Fitting a helical minibinder to a DUF493 protein

This site on a DUF493 domain-containing protein from Nautilia sp. poses a mixed chemical problem. Its strands display aromatic and aliphatic side chains beside lysines, serines and backbone polar groups, so a partner must cover greasy surface while replacing the hydrogen bonds that water supplies. All structures and outcomes here are predictions, not laboratory measurements.

Target sequence: MEKNQEAKINYPCEWEFCVFGKDKEKLHDAIKECLPNHFDHKHSKSHKSFHSQKAKVIVNSEEERNELYKKLQEHPEVKFIL

Starting binder: DEEEELIRYIAEISLEEVSEQFQKQGSDKKAEKFKKKFDKIAKKSDPSTFWDDIEDLILQLMEEEEE

Predicted starting complex, target first:
């Protein structure tokens, strides 16, 4: 049986992180710190006390995506990641 | 067909990661709410709003009181 499934992501690829925090400017700075090679960085939504921003990166592997996810998760201004 | 499978795979990654973040923050209740509403959003006939609806759901749950 052939395993020509496209269930996995083909790398390198564009990955867009949506990142949530309380302070818009600090969240913006956190994204710049954690994702130094990002592009298309933009505000997305605000709801009461929380805000979201989106940024894209080119990732060369699942491991690289996971490393960036961990970097964001460890930042004190990043409250949530999508 | 192949595009649909990729979208579903990415959505499954997102479901797992968001649920885990709520759990790590001490809110199994929010994690369960997210899973249920994620499923409803994924079943909508108009998928063009899927990620927007997920983003809104997360913002809503982040604001909810734990008590």
């Amino acid at each position: 049986m052939e395993k020509n499934q496209e269930a996995k992501i083909n790398y390198p690829c564009e990955w867009e992180f949506c990142v949530f925090g309380k302070d818009k400017e600090k969240l913006h700075d956190a994204i710049k710190e954690c994702l130094p090679n990002h592009f298309d960085h933009k505000h997305s939504k605000s709801h009461k006390s929380f805000h979201s921003q989106k940024a894209k990166v080119i990732v060369n592997s699942e491991e690289e995506r996971n490393e960036l996810y961990k970097k964001l998760q460890e930042h004190p201004e990043v409250k949530f990641i999508l | 067909d192949e595009e649909e499978e990729l979208i579903r795979y990415i959505a499954e990654i997102s479901l797992e990661e968001v649920s885990e973040q709520f759990q790590k923050q001490g809110s199994d209740k929010k994690a369960e709410k997210f899973k249920k509403k994620f499923d409803k959003i994924a079943k909508k006939s108009d998928p063009s709003t899927f990620w927007d609806d997920i983003e809104d759901l997360i913002l809503q749950l982040m604001e909810e009181e734990e008590e």

The 67-residue binder meets the target with its first and third helices. Each variant changes the best design so far and is compared with it.

The first variant changes arginine 8 to tyrosine, isoleucine 10 to lysine and aspartate 28 to proline. Only Ile10 steadily touches the target, at Trp15. The modelled interface improves, and all three changes are kept. Lys10 still lies against that ring, while binder Tyr9 gains packing there and a hydrogen bond to target Glu62. These additions may help, but no single change can be credited.

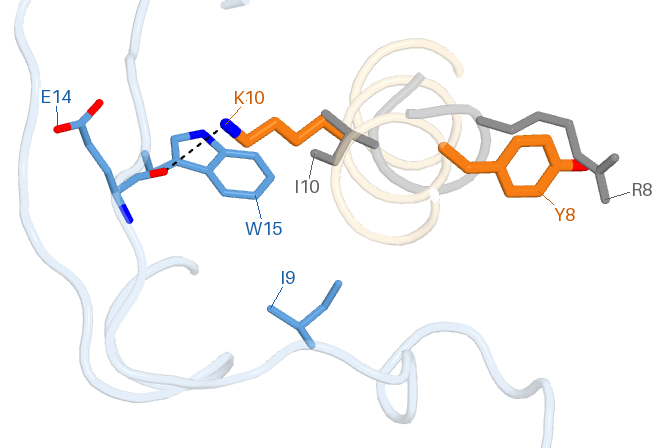
Isoleucine 10 to lysine and arginine 8 to tyrosine (old gray, new orange), with target Ile9, Glu14 and Trp15 (blue). In every panel, a dashed line is a polar contact in that particular model; the description keeps to bonds found in a majority of the models.

Next come alanine 42 to methionine, isoleucine 54 to methionine and methionine 62 to leucine. Ala42 lies outside the interface; on the third helix, Ile54 touches target Leu82, and Met62 meets target Phe20, Phe50 and Phe80. Computed binding holds level, and the changes are dropped. The same contacts persist, suggesting that these hydrophobic replacements do similar work.

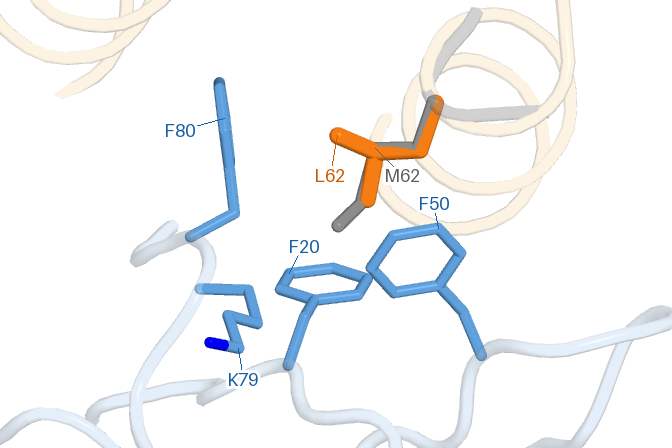
Methionine 62 to leucine, with target Phe20, Phe50 and Phe80.

The first helix takes glutamate 5 to lysine, glutamine 21 to methionine and phenylalanine 22 to aspartate. Glu5 is peripheral, Gln21 hydrogen-bonds to the target's Tyr69 and Ile81 backbone, and Phe22 rests on target Phe80. The variant scores far below the best design so far. Met21 loses those bonds and Asp22 makes no lasting contact, so both polar and aromatic losses may contribute.

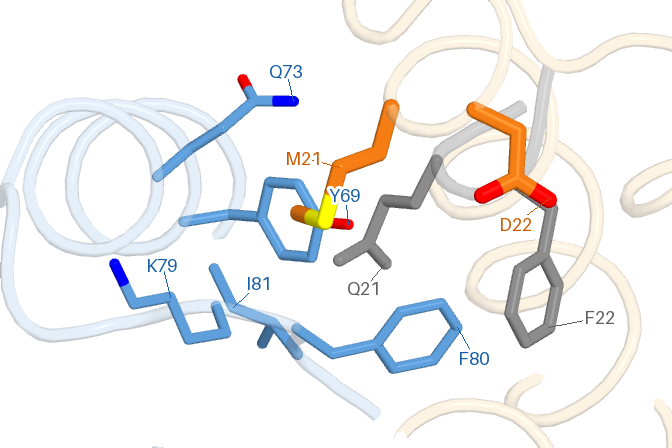
Glutamine 21 to methionine and phenylalanine 22 to aspartate, with target Tyr69, Phe80 and Ile81.

Another variant combines leucine 6 to lysine, serine 14 to alanine and isoleucine 58 to methionine. Leu6 touches target Ile9, Ser14 grazes target Leu82, and Ile58 covers target Phe20, Phe80 and Leu82. It scores about the same and is set aside. Lys6 bonds to the backbone of target Glu14, perhaps offsetting Met58's lost contact with target Leu82.

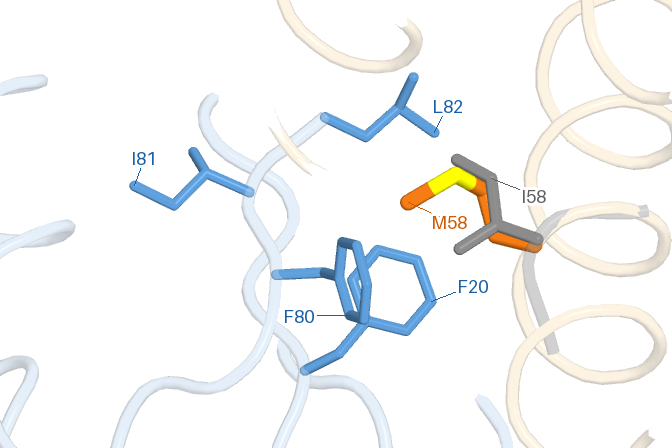
Isoleucine 58 to methionine, with target Phe20, Phe80 and Leu82.

Glutamate 17 to aspartate comes with phenylalanine 22 to histidine and aspartate 52 to lysine. Glu17 and Asp52 form salt bridges with target Arg65 and Lys45 respectively, and Phe22 meets target Phe80. Computed binding goes down sharply. Both bridges vanish, probably because Asp17 is too short and Lys52 has the opposite charge. His22 keeps its contact, though with a more polar ring.

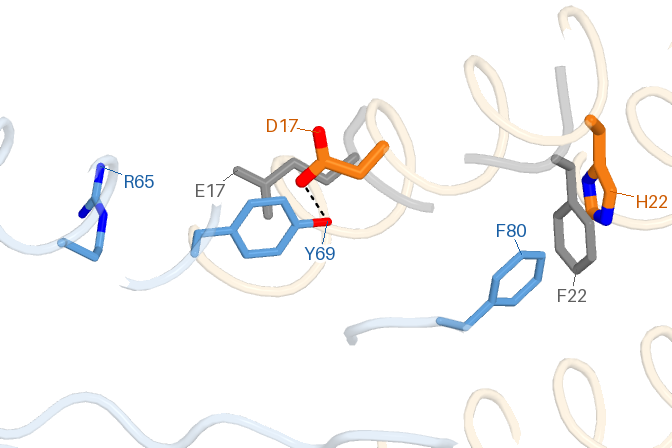
Glutamate 17 to aspartate and phenylalanine 22 to histidine, with target Arg65, Tyr69 and Phe80.

The next changes are leucine 6 to tyrosine, glutamate 17 to proline and isoleucine 58 to threonine, at positions touching target Ile9, Arg65 and the hydrophobic strand surface respectively. The modelled interface deteriorates. Tyr6 adds contacts, but Pro17 loses the salt bridge and Thr58 no longer reaches target Leu82. Proline, lacking a backbone amide hydrogen, may also strain the helix.

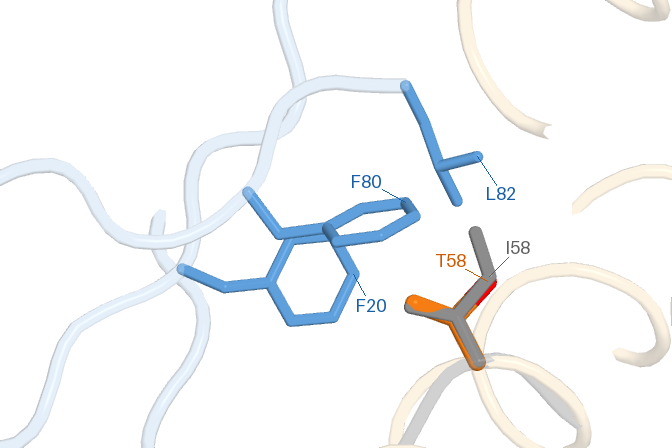
Isoleucine 58 to threonine, with target Phe20, Phe80 and Leu82.

Serine 14 to tyrosine joins aspartate 52 to asparagine and glutamate 63 to proline. Ser14 brushes target Leu82, Asp52 pairs with target Lys45, and Glu63 hydrogen-bonds to Ser49 in a target loop. This variant underperforms badly in silico. Tyr14 and Asn52 engage the same partners, but Pro63 loses the loop bonds, a plausible cost alongside possible helix distortion.

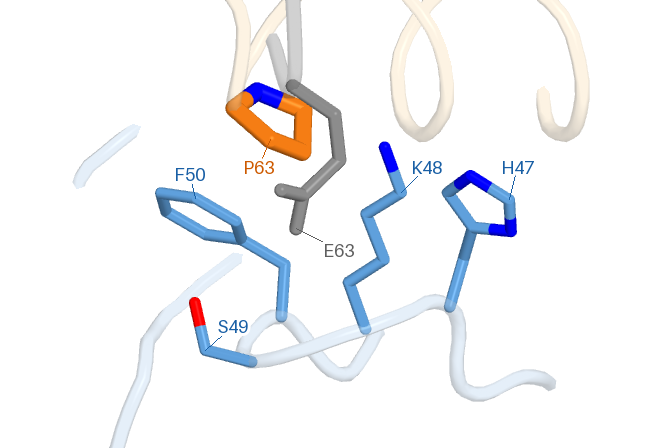
Glutamate 63 to proline, with target His47, Lys48, Ser49 and Phe50.

Then come glutamate 2 to proline, glutamine 25 to methionine and glutamine 60 to valine. Glu2 hydrogen-bonds to target Asn10 and Gln25 to the backbone of target Lys79, while Gln60 has no regular partner. Computed binding is essentially unchanged, and nothing is kept. Both bonds disappear, suggesting that they contribute little here, although Met25 does preserve packing against target Phe80.

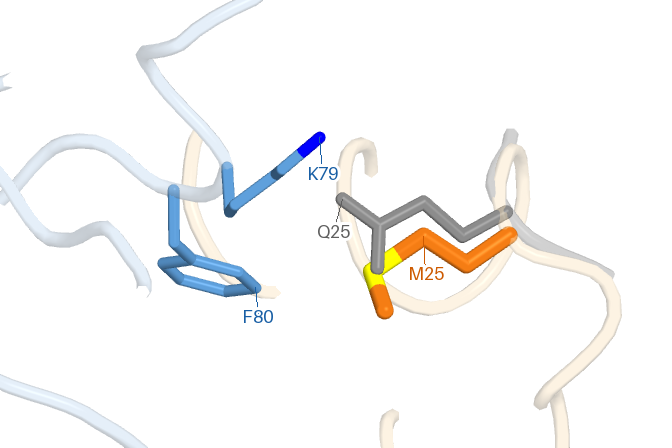
Glutamine 25 to methionine, with target Lys79 and Phe80.

Glutamate 5 to glycine accompanies leucine 6 to phenylalanine and glutamate 55 to aspartate. The first two sit by target Ile9; Glu55 hydrogen-bonds to target Ser44 and Ser52 and pairs with target Lys54. The variant scores below the best design so far. Of those polar links, Asp55 keeps only the one to Ser52, so reach seems to matter as well as charge. Glycine may also loosen the first helix.

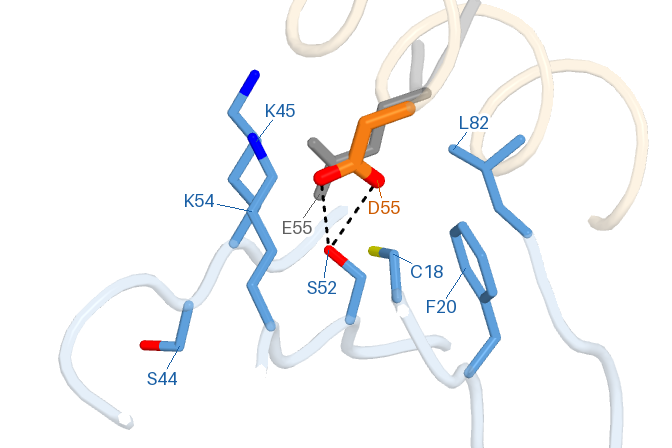
Glutamate 55 to aspartate, with target Ser44, Ser52 and Lys54.

A further variant has leucine 6 to tyrosine, phenylalanine 22 to methionine and methionine 62 to isoleucine. Leu6 meets target Ile9, and the others share target Phe80. Computed binding goes down. Packing partners are retained and Tyr6 gains more, though binder Tyr9 loses its bond to target Glu62. The contacts offer no clear explanation.

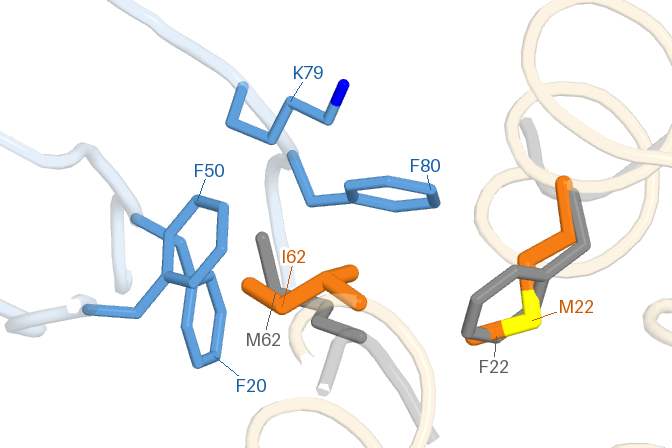
Methionine 62 to isoleucine and phenylalanine 22 to methionine, with target Phe20, Phe50 and Phe80.

Isoleucine 13 to valine comes with valine 18 to serine and aspartate 52 to glutamate. Ile13 skims target Trp15 and Arg65, Val18 touches target Phe80, and Asp52 pairs with target Lys45. The variant outperforms the best design so far in silico and replaces it. Val13 settles against target Trp15, Ser18 keeps its contact, and Glu52 gives up the salt bridge. A snugger fit at position 13 might contribute, but the cause is not isolated.

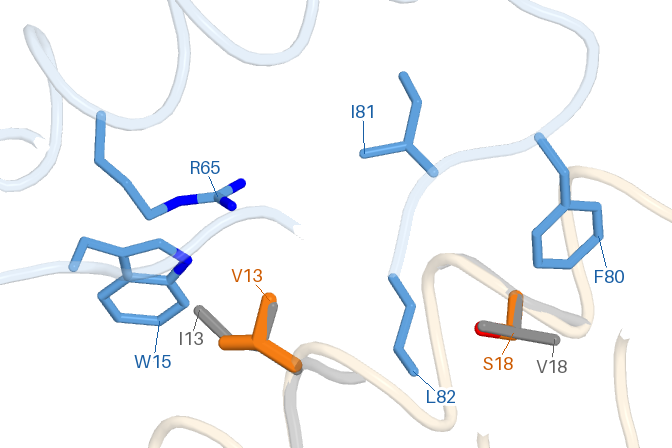
Valine 18 to serine and isoleucine 13 to valine, with target Trp15 and Phe80.

That design receives glutamate 17 to arginine, glutamate 55 to alanine and leucine 59 to phenylalanine. The glutamates pair with target Arg65 and Lys54, and Leu59 lies against target Phe20 and Phe50. The modelled interface deteriorates severely. Arg17 puts positive charge beside target Arg65, and Ala55 abandons the polar network. Together these probably outweigh the broader packing of Phe59.

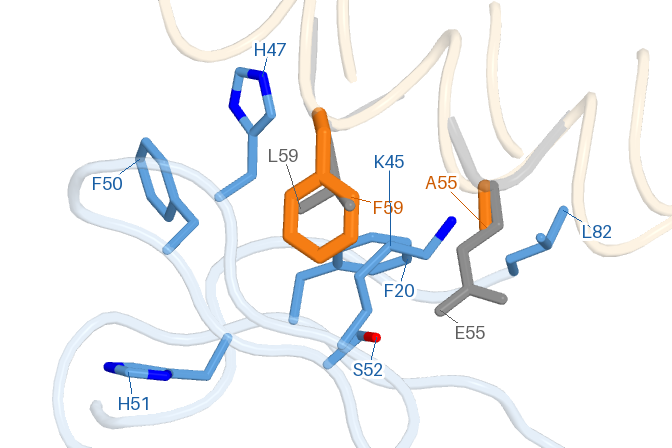
Leucine 59 to phenylalanine and glutamate 55 to alanine, with target Phe20, Lys45 and Ser52.

Next are glutamate 12 to arginine, aspartate 46 to proline and methionine 62 to leucine. Only Met62 has steady contacts, with the target's phenylalanine cluster and Lys79. The variant scores about level and is not adopted. Leu62 still covers the rings, again suggesting that leucine is an adequate substitute, while the other new residues hardly meet the target.

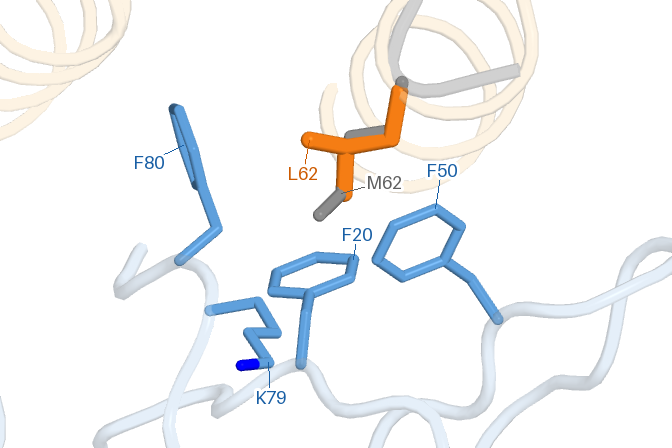
Methionine 62 to leucine, with target Phe20, Phe50, Lys79 and Phe80.

Methionine 62 to leucine returns alongside leucine 57 to valine and glutamate 63 to valine. Met62 covers the target's rings, Leu57 has no lasting target contact, and Glu63 bonds to target Ser49 and the Phe50 backbone. Computed binding goes down. Valine cannot make those bonds. Since Leu62 is tolerated in other variants, Val63 is the likelier cause, though Val57 could affect the binder's fold.

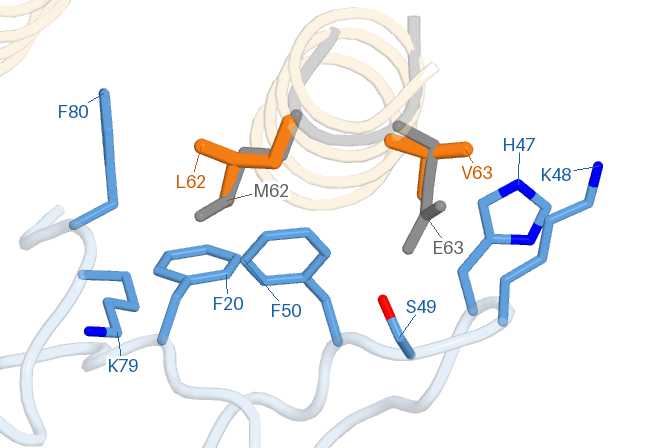
Glutamate 63 to valine and methionine 62 to leucine, with target Ser49, Phe50 and Phe80.

Lysine 10 to proline, phenylalanine 22 to aspartate and glutamine 25 to lysine alter residues touching target Trp15, Phe80 and Lys79 respectively. The result scores far below the best design so far. All three positions disengage and the binder shifts on the target. A proline within the helix and a charge beside an aromatic ring could both unseat it.

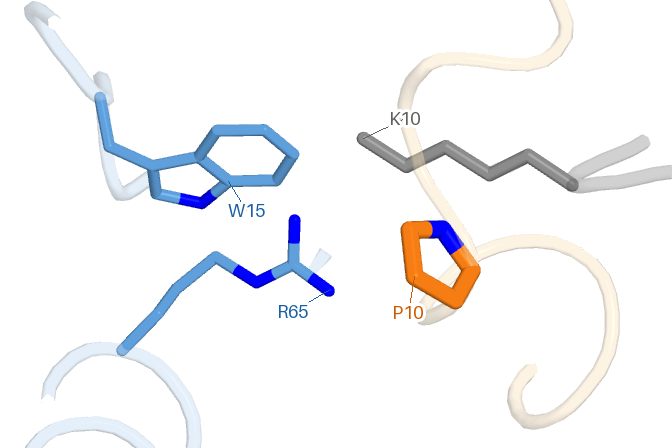
Lysine 10 to proline, with target Trp15 and Arg65 and the old binder overlaid on the new pose.

Glutamine 21 to methionine is now combined with phenylalanine 22 to leucine and glutamate 63 to leucine. Gln21 and Glu63 hydrogen-bond to target side chains and backbone, while Phe22 touches target Phe80. Computed binding goes down steeply. All three replacements find packing, but the hydrogen bonds are gone, suggesting that greasy contact is a poor substitute for them.

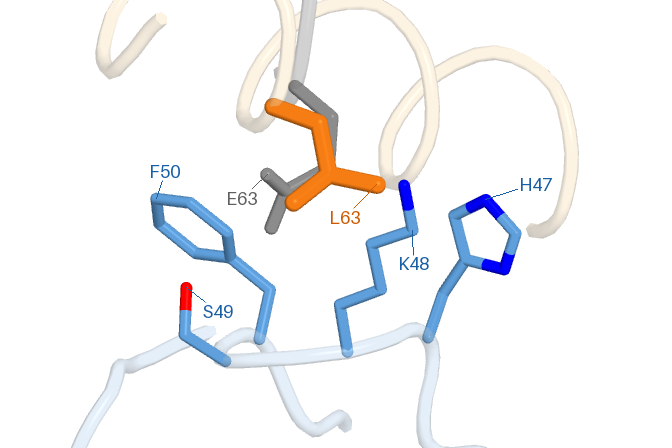
Glutamate 63 to leucine, with target His47, Lys48, Ser49 and Phe50.

Phenylalanine 22 to tyrosine, isoleucine 58 to phenylalanine and leucine 59 to isoleucine reshape side chains covering the target's phenylalanines. The variant underperforms by a wide margin in silico. Ile59 loses target Phe50, and binder Tyr9 loses target Trp15 and Glu62. Tyr22 and Phe58 keep their partners, but extra bulk and altered branching may disturb how the helices sit.

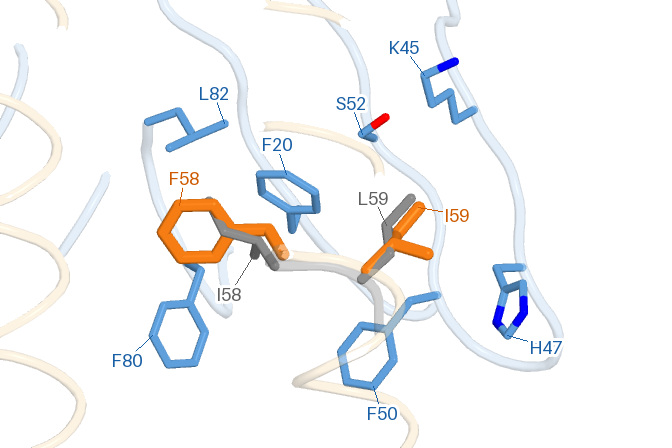
Leucine 59 to isoleucine and isoleucine 58 to phenylalanine, with target Phe20, Phe50 and Phe80.

The best design overall carries Tyr8, Lys10, Val13, Ser18, Pro28 and Glu52. It scores above the start, and its interface is predicted with confidence.

Final sequence: DEEEELIYYKAEVSLEESSEQFQKQGSPKKAEKFKKKFDKIAKKSDPSTFWEDIEDLILQLMEEEEE

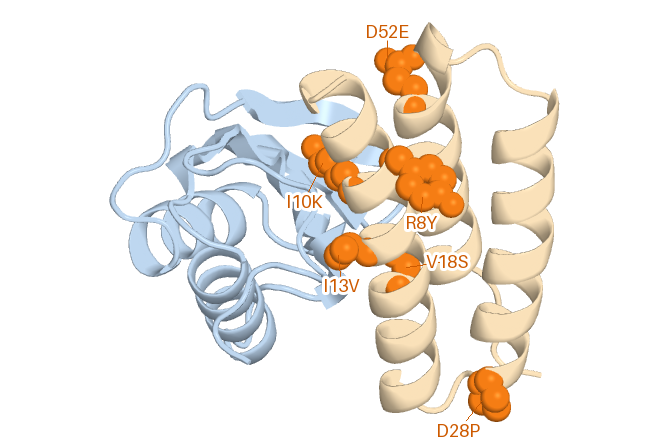
The final complex, with the target pale blue, the binder pale orange and changed side chains as orange spheres.

The predictions favor a hydrophobic centre in which binder Phe22, Ile58, Leu59 and Met62 cover the patch formed by target Phe20, Phe50, Phe80 and Leu82. Methionine appears acceptable at binder position 54 or 58, as does leucine at 62. Along the first helix, the favored design sets Tyr9, Lys10 and Val13 against target Trp15.

Around that centre, they favor polar side chains with enough reach: binder Glu17 for target Arg65, Gln21 for target Tyr69 and the Ile81 backbone, Glu55 for target Ser44, Ser52 and Lys54, and Glu63 for the target's Ser49 loop. They disfavor shortening these residues or making them nonpolar, placing positive charge beside target Arg65, replacing binder Phe22, and putting proline at binder position 10, 17 or 63. Because the changes come in groups, each of these preferences remains an inference.